Scientist: This site offers an exposed strand edge, hydrophobic side chains and a polar rim. How does a binder satisfy all of them? The target is a UspA-related nucleotide-binding universal stress protein from Halobacteriales.

Target: MYDTIIVPTDGSDAAQSAVEHGISQAGAHDARLFFLAVVEMSGSTASEAHRGEAVEEKRTAKREVVDALVGEATEAGVDAEGIVEVGIPSRVIVEEATDRGIDMIIMGTQARSGVGRFLFGSVTDQVIQDGEIPVLAIQS

Starting minibinder: DEEEDEEIYIALKKESPKEPGAKVFMFLKVKFDENGEPKVVGYMVEVDEKNISEENLKKLLKELLEEANEILEMLSEGRKQ

This is the structural model for those sequences.
């Protein structure tokens, strides 16, 4: 039984496919839905990621994104919550999913002509490798 | 690329409790048929460490298949609309 679903999102078209799947599955199964946006640490500011001015602006922008998605889910009758964290995306995703007891992670992948058929993207691939929570990869 | 004929991959991993670092991955490529039922149209199993015992490998594969079936049932009930 899948009671909790997390959908990491970066605002891309691929991420929107995962959002729509997350809302649909959560609605069909009365599951709780989480939207997670990660402000990515790029090496030079890792030690100050939580306190930098550029980081705070990005955090605010991510909050607006997840809040809008929560609104979308609420209009569909789905219990949803938005999460914004700063860090390395794959690590944050695995840690948040583990800490919250998430049953399933739904992630978007970008289809590319001539790319290997099992490459989902660096973040998605790392989430699959680093965690034991099932990943549903939506390829469009 | 929209979601009407999109492809869905179920990606699962189990780690061996006995051979640390030994991982077994299972990937299922899924498409929905005309009746909206999920169909597995491809699969891949990957073992990233060859030291895993045959008995433990069979146990992990069985666990992975059971989890995959649960997800397929979930997809069948919750078809994207």
């Amino acid at each position: 039984m899948y009671d909790t679903i997390i959908v990491p999102t970066d605002g891309s078209d691929a991420a929107q496919s995962a959002v729509e799947h997350g809302i649909s599955q959560a609605g069909a199964h009365d599951a709780r839905l989480f939207f997670l946006a990660v402000v990515e640490m790029s090496g030079s500011t890792a030690s100050e990621a939580h306190r930098g001015e550029a980081v705070e602006e990005k955090r605010t922008a991510k909050r607006e994104v997840v809040d809008a998605l929560v609104g979308e889910a609420t209009e569909a009758g789905v219990d949803a919550e938005g999460i914004v964290e700063v860090g390395i995306p794959s690590r944050v995703i695995v840690e948040e999913a583990t800490d919250r007891g998430i049953d399933m992670i739904i992630m978007g992948t970008q289809a590319r002509s001539g790319v290997g058929r099992f490459l989902f993207g660096s973040v998605t691939d790392q989430v699959i490798q680093d965690g034991e929570i099932p990943v549903l990869a939506i390829q469009s | 690329d929209e979601e009407e004929d999109e492809e869905i991959y179920i990606a699962l991993k189990k780690e061996s409790p006995k051979e640390p670092g030994a991982k077994v991955f299972m990937f299922l490529k899924v498409k929905f048929d005309e009746n909206g039922e999920p169909k597995v149209v491809g699969y891949m199993v990957e073992v990233d460490e060859k030291n895993i015992s045959e008995e433990n490998l069979k146990k992990l594969l069985k666990e992975l298949l059971e989890e995959a079936n649960e997800i397929l049932e979930m997809l069948s009930e919750g078809r994207k609309q």

Colleague: Every structure and binding effect here is computed by a prediction model, not measured. The binder's first strand pairs with target Val135, Ala137 and Gln139, while its helix lies against target Tyr2, His29 and Met104. Mutations are always in the binder, and the partners they touch belong to the target. Each trial is compared with the reference, the best design so far.

Scientist: The first trial is Glu3→Phe/Ile8→Val/Glu19→Asp. Ile8 touches His21, Leu136 and Ile138; neither glutamate has a steady partner. Does affinity go up or down?

Colleague: Neither, the predictions suggest, so the reference stays. Val8 loses His21 but keeps both hydrophobic partners, which may suffice. Phe3 and Asp19 make no lasting contact.

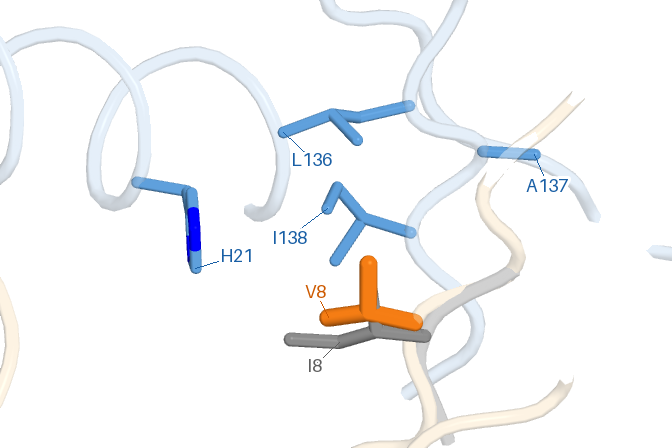
Ile8→Val near target His21, Leu136 and Ile138, with the old side chain gray, the new one orange and target residues blue. These views use one predicted model apiece and draw its polar contacts as dashes; the discussion ignores those that don't recur across predictions.

Scientist: Take Glu3→Phe/Glu6→Asp/Gly78→Ala. Glu3 is free, Glu6 hydrogen-bonds to His21 and touches Ile138, and Gly78 grazes the helix around Gln25. Is the binder stickier?

Colleague: Yes, it is predicted to be stickier, and this becomes the reference. Phe3 now lies against Glu20, His21 and Ser24. Asp6 keeps the hydrogen bond and adds Ser140, while Ala78 meets Gln25. Phe3 found no partner before, so its placement may depend on the accompanying mutations.

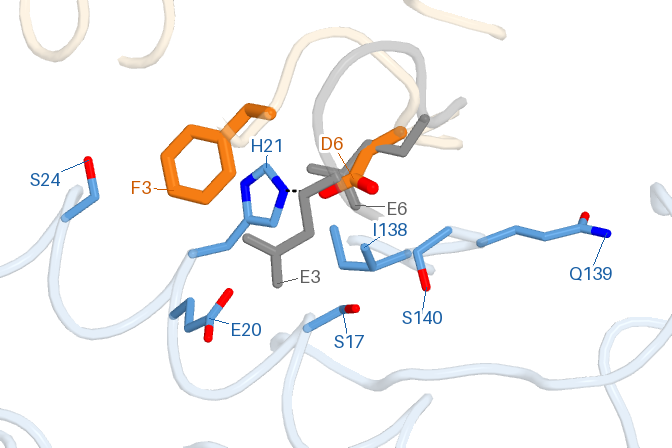
Glu6→Asp and Glu3→Phe near target Glu20, His21, Ser24 and Ser140.

Scientist: Would Phe27→Tyr/Met44→Leu/Gln81→His help engagement? Phe27 contacts Phe118, Phe120 and Ile128, Met44 touches Val115 and Gly116, and Gln81 bonds to Ala28's backbone.

Colleague: Predicted engagement is unaffected. Tyr27 keeps the same partners, Leu44 shifts to Gly116 and Arg117, and His81 touches Ala28 without the bond. Keeping an aromatic ring at 27 probably preserves the packing.

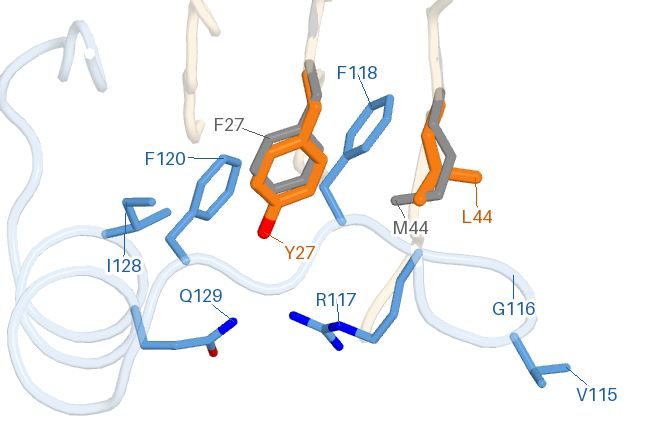
Phe27→Tyr and Met44→Leu near target Gly116, Arg117, Phe118, Phe120 and Ile128.

Scientist: Would I regret ordering Asp6→Asn/Lys13→Tyr/Glu70→Asp? Asp6 bonds to His21, Lys13 bonds to the backbone of Gln129 and Gly131, and Glu70 skims Tyr2.

Colleague: Probably; predicted binding gets far worse. Asn6 loses its hydrogen bond, and Tyr13 rests against its partners without bonding. Asp70 still skims Tyr2. Lysine's amine suits backbone carbonyls, and the lost polar anchors plausibly explain the fall.

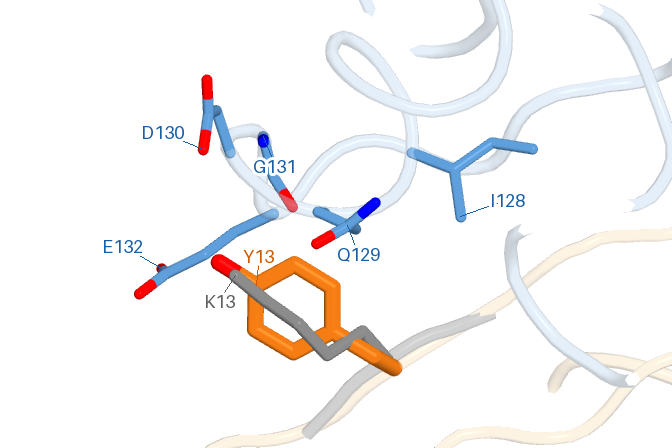
Lys13→Tyr near target Gln129, Gly131 and Glu132.

Scientist: Does Asp6→Glu/Glu7→Pro/Pro20→Gly make it stick better? Asp6 holds His21, Glu7 pairs with Gln139's backbone, and Pro20 has no steady contact.

Colleague: No, modelled binding is much worse. Pro7 retains a backbone bond and Gly20 stays free, but Glu6 leaves His21, and binder Phe3 loses Glu20 and Ser24. Glutamate at 6 reached His21 in the starting design, so proline may be distorting the neighbouring loop.

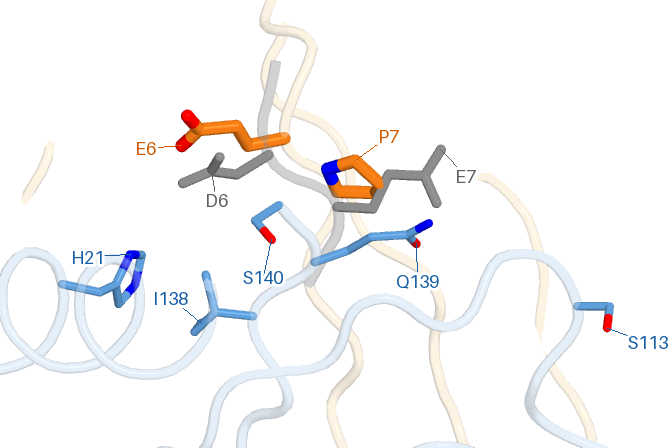
Asp6→Glu and Glu7→Pro near target His21, Ile138 and Gln139.

Scientist: Is Glu7→Thr/Glu15→Thr/Glu70→Arg worth it? Glu7 pairs with Gln139, Glu15 sits close to Glu132, and Glu70 grazes Tyr2.

Colleague: Probably, yes. A gain is predicted, and this becomes the reference. Thr7 keeps the pairing, and Thr15 replaces a like-charge encounter with a hydrogen bond to Glu132. Arg70 only grazes Tyr2, but binder Glu67 now bonds to it. Relieved repulsion and threonine's preference for strands could both contribute.

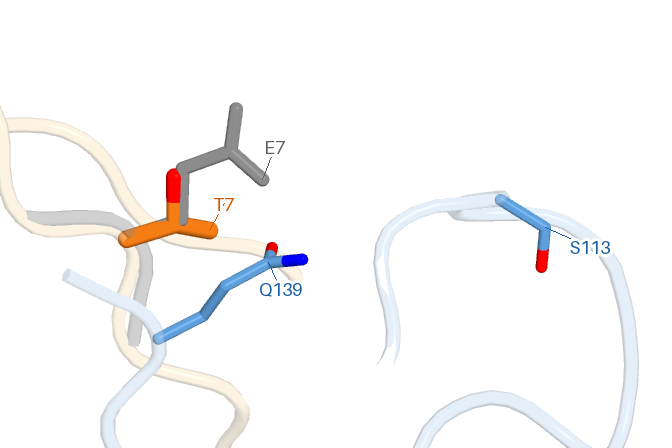
Glu7→Thr near target Ser113 and Gln139.

Scientist: Which way does Asp6→Lys/Ile71→Pro/Glu77→Asp push affinity? Asp6 bonds to His21, Ile71 nestles among Tyr2, Met104, Pro134 and Leu136, and Glu77 touches His29.

Colleague: Sharply down, by prediction. Lys6 loses the bond and Pro71 only brushes Met104 and Pro134, though Asp77 keeps His29. Proline probably disturbs the helix as well as leaving a hydrophobic patch uncovered.

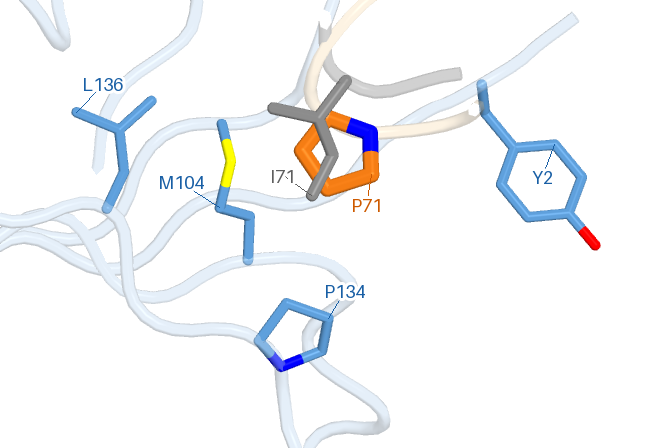
Ile71→Pro near target Tyr2, Met104, Pro134 and Leu136.

Scientist: Is it stickier with Glu67→Phe/Leu75→Gln/Glu77→Ser? Glu67 bonds to Tyr2, Leu75 lightly touches Gln25 and Leu136, and Glu77 meets His29.

Colleague: No, far less sticky in the model. Gln75 gains hydrogen bonds to His21 and Gln25, but Phe67 loses its bond, Ser77 loses His29, and binder Phe3 leaves the target helix. The new bonds apparently cannot repay those losses.

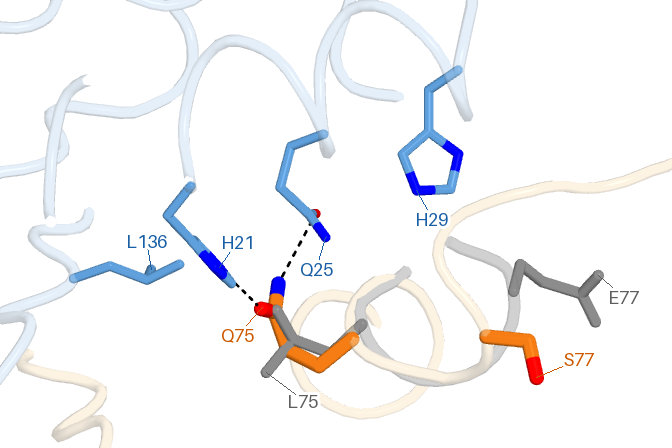
Leu75→Gln and Glu77→Ser near target His21, Gln25, His29 and Leu136.

Scientist: Should Ile8→Val/Ile10→Ser/Phe32→Tyr help engagement? Both isoleucines contact Leu136, and Ile8 also reaches His21 and Ile138. Phe32 grazes His21.

Colleague: No, it is expected to hinder it. Val8 again loses His21, Tyr32 still grazes it, and Ser10 makes only faint contact. Since Val8 was tolerated earlier, I suspect the small, polar serine covers Leu136 poorly.

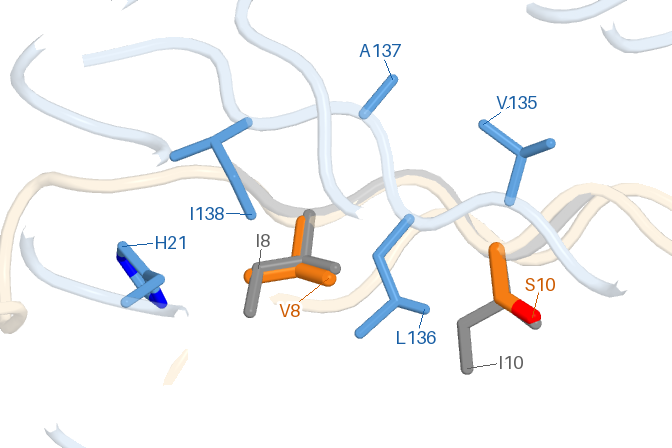
Ile8→Val and Ile10→Ser near target His21, Leu136 and Ile138.

Scientist: Would I regret Thr15→Ser/Asp48→Glu/Gln81→Asp? Thr15 bonds to Glu132, Asp48 skims Gln129, and Gln81 bonds to Ala28's backbone.

Colleague: Not really; predicted binding is unchanged, and the reference stays. Ser15 keeps a hydroxyl for Glu132. Glu48 gains a salt bridge with Arg117 and a bond to Gln129, while Asp81 loses its bond. These may cancel, or each may matter little.

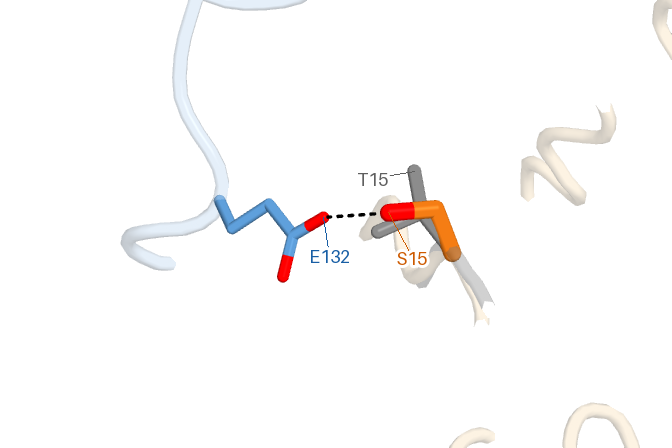
Thr15→Ser beside target Glu132.

Scientist: Does Asp6→Ser/Met44→Val/Gln81→Asp improve sticking? Asp6 holds His21 and touches Ser140, Met44 brushes Gly116 and Arg117, and Gln81 bonds to Ala28.

Colleague: No, computed binding is worse. Val44 meets Val115, but Ser6 and Asp81 both lose their bonds. Asp81 also appeared in the preceding neutral trial, which points tentatively to the lost His21 bond.

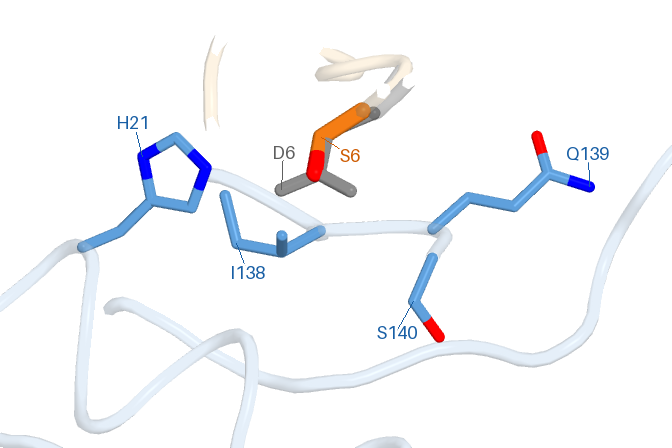
Asp6→Ser near target His21, Ile138, Gln139 and Ser140.

Scientist: Is Phe27→Met/Glu46→Ile/Glu67→Met worthwhile? Phe27 contacts Phe120 and Ile128, Glu46 forms a salt bridge with Arg117, and Glu67 bonds to Tyr2.

Colleague: Probably not; binding is predicted to fall. Met27 trades Ile128 for Phe118, Ile46 loses the salt bridge, and Met67 swaps its bond for contact with Pro134. Hydrophobic side chains seem poor substitutes for these polar pairings, though losing the ring may also cost.

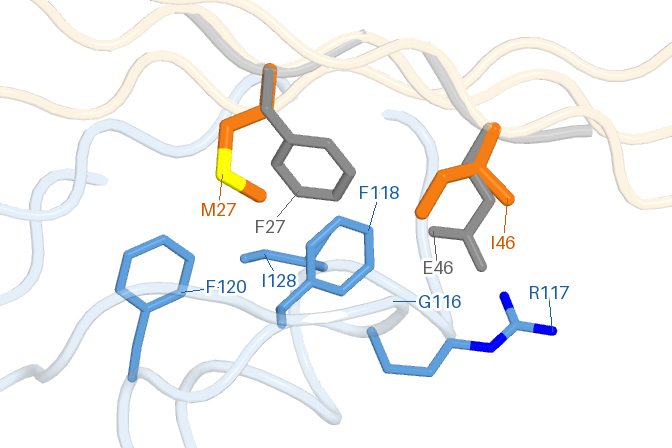
Phe27→Met and Glu46→Ile near target Arg117, Phe118, Phe120 and Ile128.

Scientist: Up or down for Asp6→Glu/Thr7→Glu/Glu37→Lys? Asp6 contacts His21 and Ser140, Thr7 pairs with Gln139, and Glu37 is free.

Colleague: Predicted affinity goes down. Yet Glu6 and Glu7 keep those interactions and Lys37 stays free, so the contacts don't explain it.

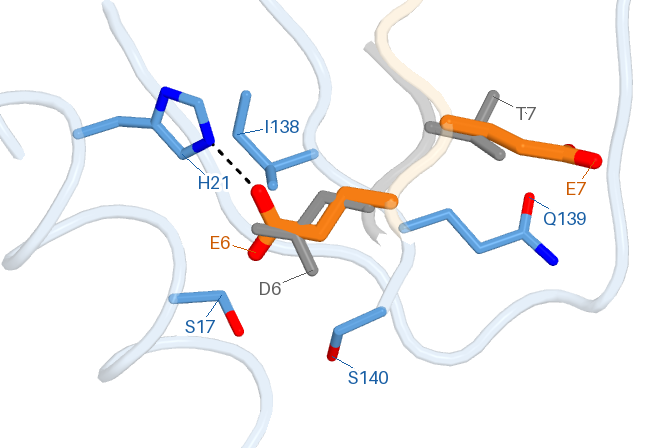
Asp6→Glu and Thr7→Glu near target His21, Gln139 and Ser140.

Scientist: Does Ile8→Val/Lys50→Gly/Lys58→Arg make it stickier? Ile8 touches His21, Leu136 and Ile138; neither lysine has a steady partner.

Colleague: No, about equally sticky in the model, so the reference stays. Gly50 and Arg58 remain free. Val8 keeps Leu136 and Ile138, and binder Phe32 now meets His21, perhaps compensating for the shorter side chain.

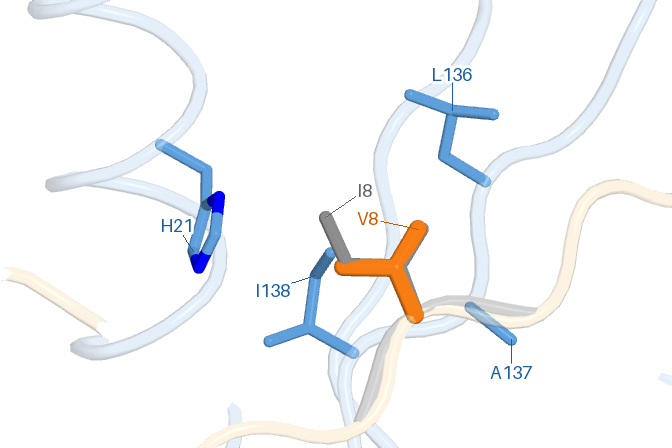
Ile8→Val near target His21, Leu136 and Ile138.

Scientist: Would Asp6→Val/Thr15→Lys/Glu67→Tyr aid engagement? The old side chains hydrogen-bond to His21, Glu132 and Tyr2, respectively.

Colleague: No, it is predicted to hinder it severely. All those side-chain bonds disappear, and binder Lys13 loses Gly131. Lys15 touches Glu132 and bonds through its backbone, but forms no salt bridge. Opposite charge nearby apparently cannot offset the combined losses.

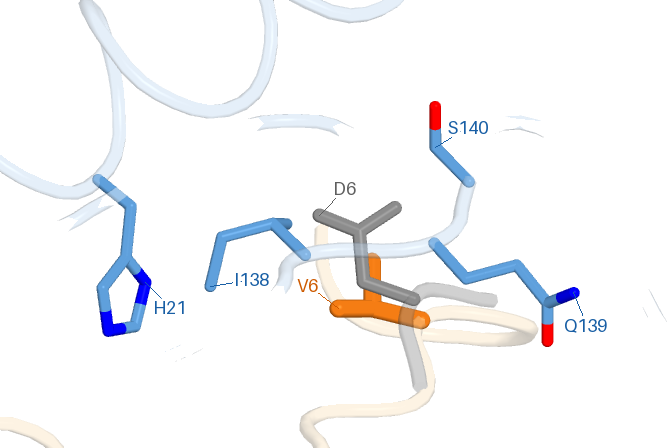
Asp6→Val near target His21, Ile138 and Gln139.

Scientist: Would I regret Ile8→Gly/Met74→His/Ala78→Gln? Ile8 covers His21, Leu136 and Ile138, Met74 contacts Tyr2, Gln25, His29 and Met104, and Ala78 skims the helix around Gln25.

Colleague: Probably; expected binding is far worse. Gly8 gives up the packing, His74 bonds to Tyr2's backbone but loses Gln25 and Met104, and Gln78 has no steady contact. Stripping hydrophobic cover from both strand and helix is the likely cause.

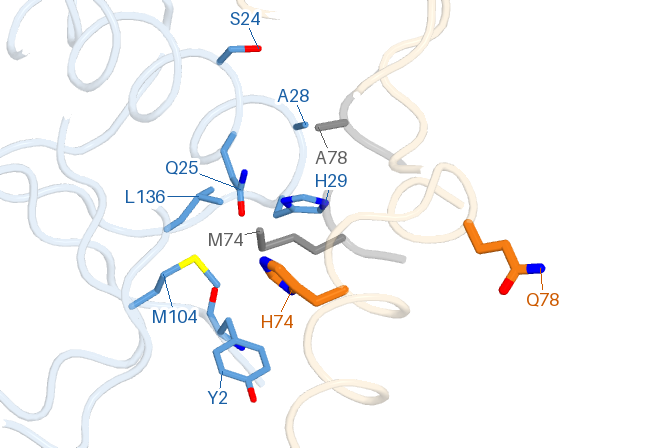
Met74→His and Ala78→Gln near target Tyr2, Gln25, His29 and Met104.

Scientist: Which design comes out best overall?

Colleague: The one carrying Glu3→Phe/Glu6→Asp/Gly78→Ala and Glu7→Thr/Glu15→Thr/Glu70→Arg. It is predicted to bind better than the start, with a confidently modelled interface.

Final sequence: DEFEDDTIYIALKKTSPKEPGAKVFMFLKVKFDENGEPKVVGYMVEVDEKNISEENLKKLLKELLEEANRILEMLSEARKQ

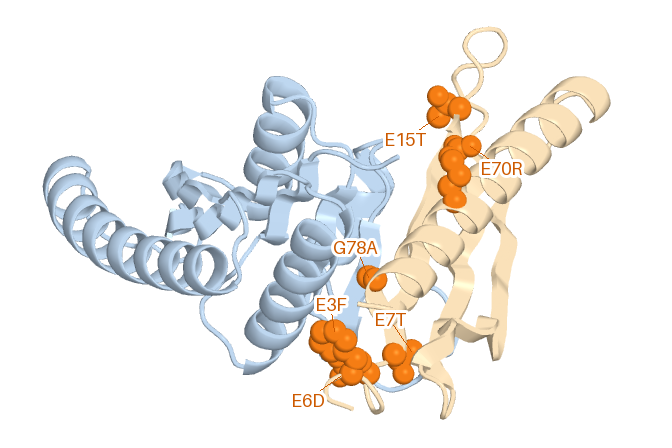
The final complex, with the target pale blue, the binder pale orange and side chains that differ from the start as orange spheres.

Scientist: So what does this target want?

Colleague: The predictions favor a strand paired through binder positions 7, 9 and 11, with hydrophobic support: isoleucine or valine at 8 and isoleucine at 10 over target Leu136, aromatics at 25 and 27 against Ile128, and Ile71 and Met74 over Met104. Binder Phe3 can add cover beside target His21.

Around the rim, they favor binder Asp6 for target His21, Lys13 for the backbone of Gln129 and Gly131, a small hydroxyl at 15 for Glu132, Glu46 for Arg117 and Glu67 for Tyr2. They disfavor proline in the contacting strand or helix, small or polar replacements in the hydrophobic patches, and giving up the rim's bonds. Mutations always came in groups, so each individual preference remains an inference.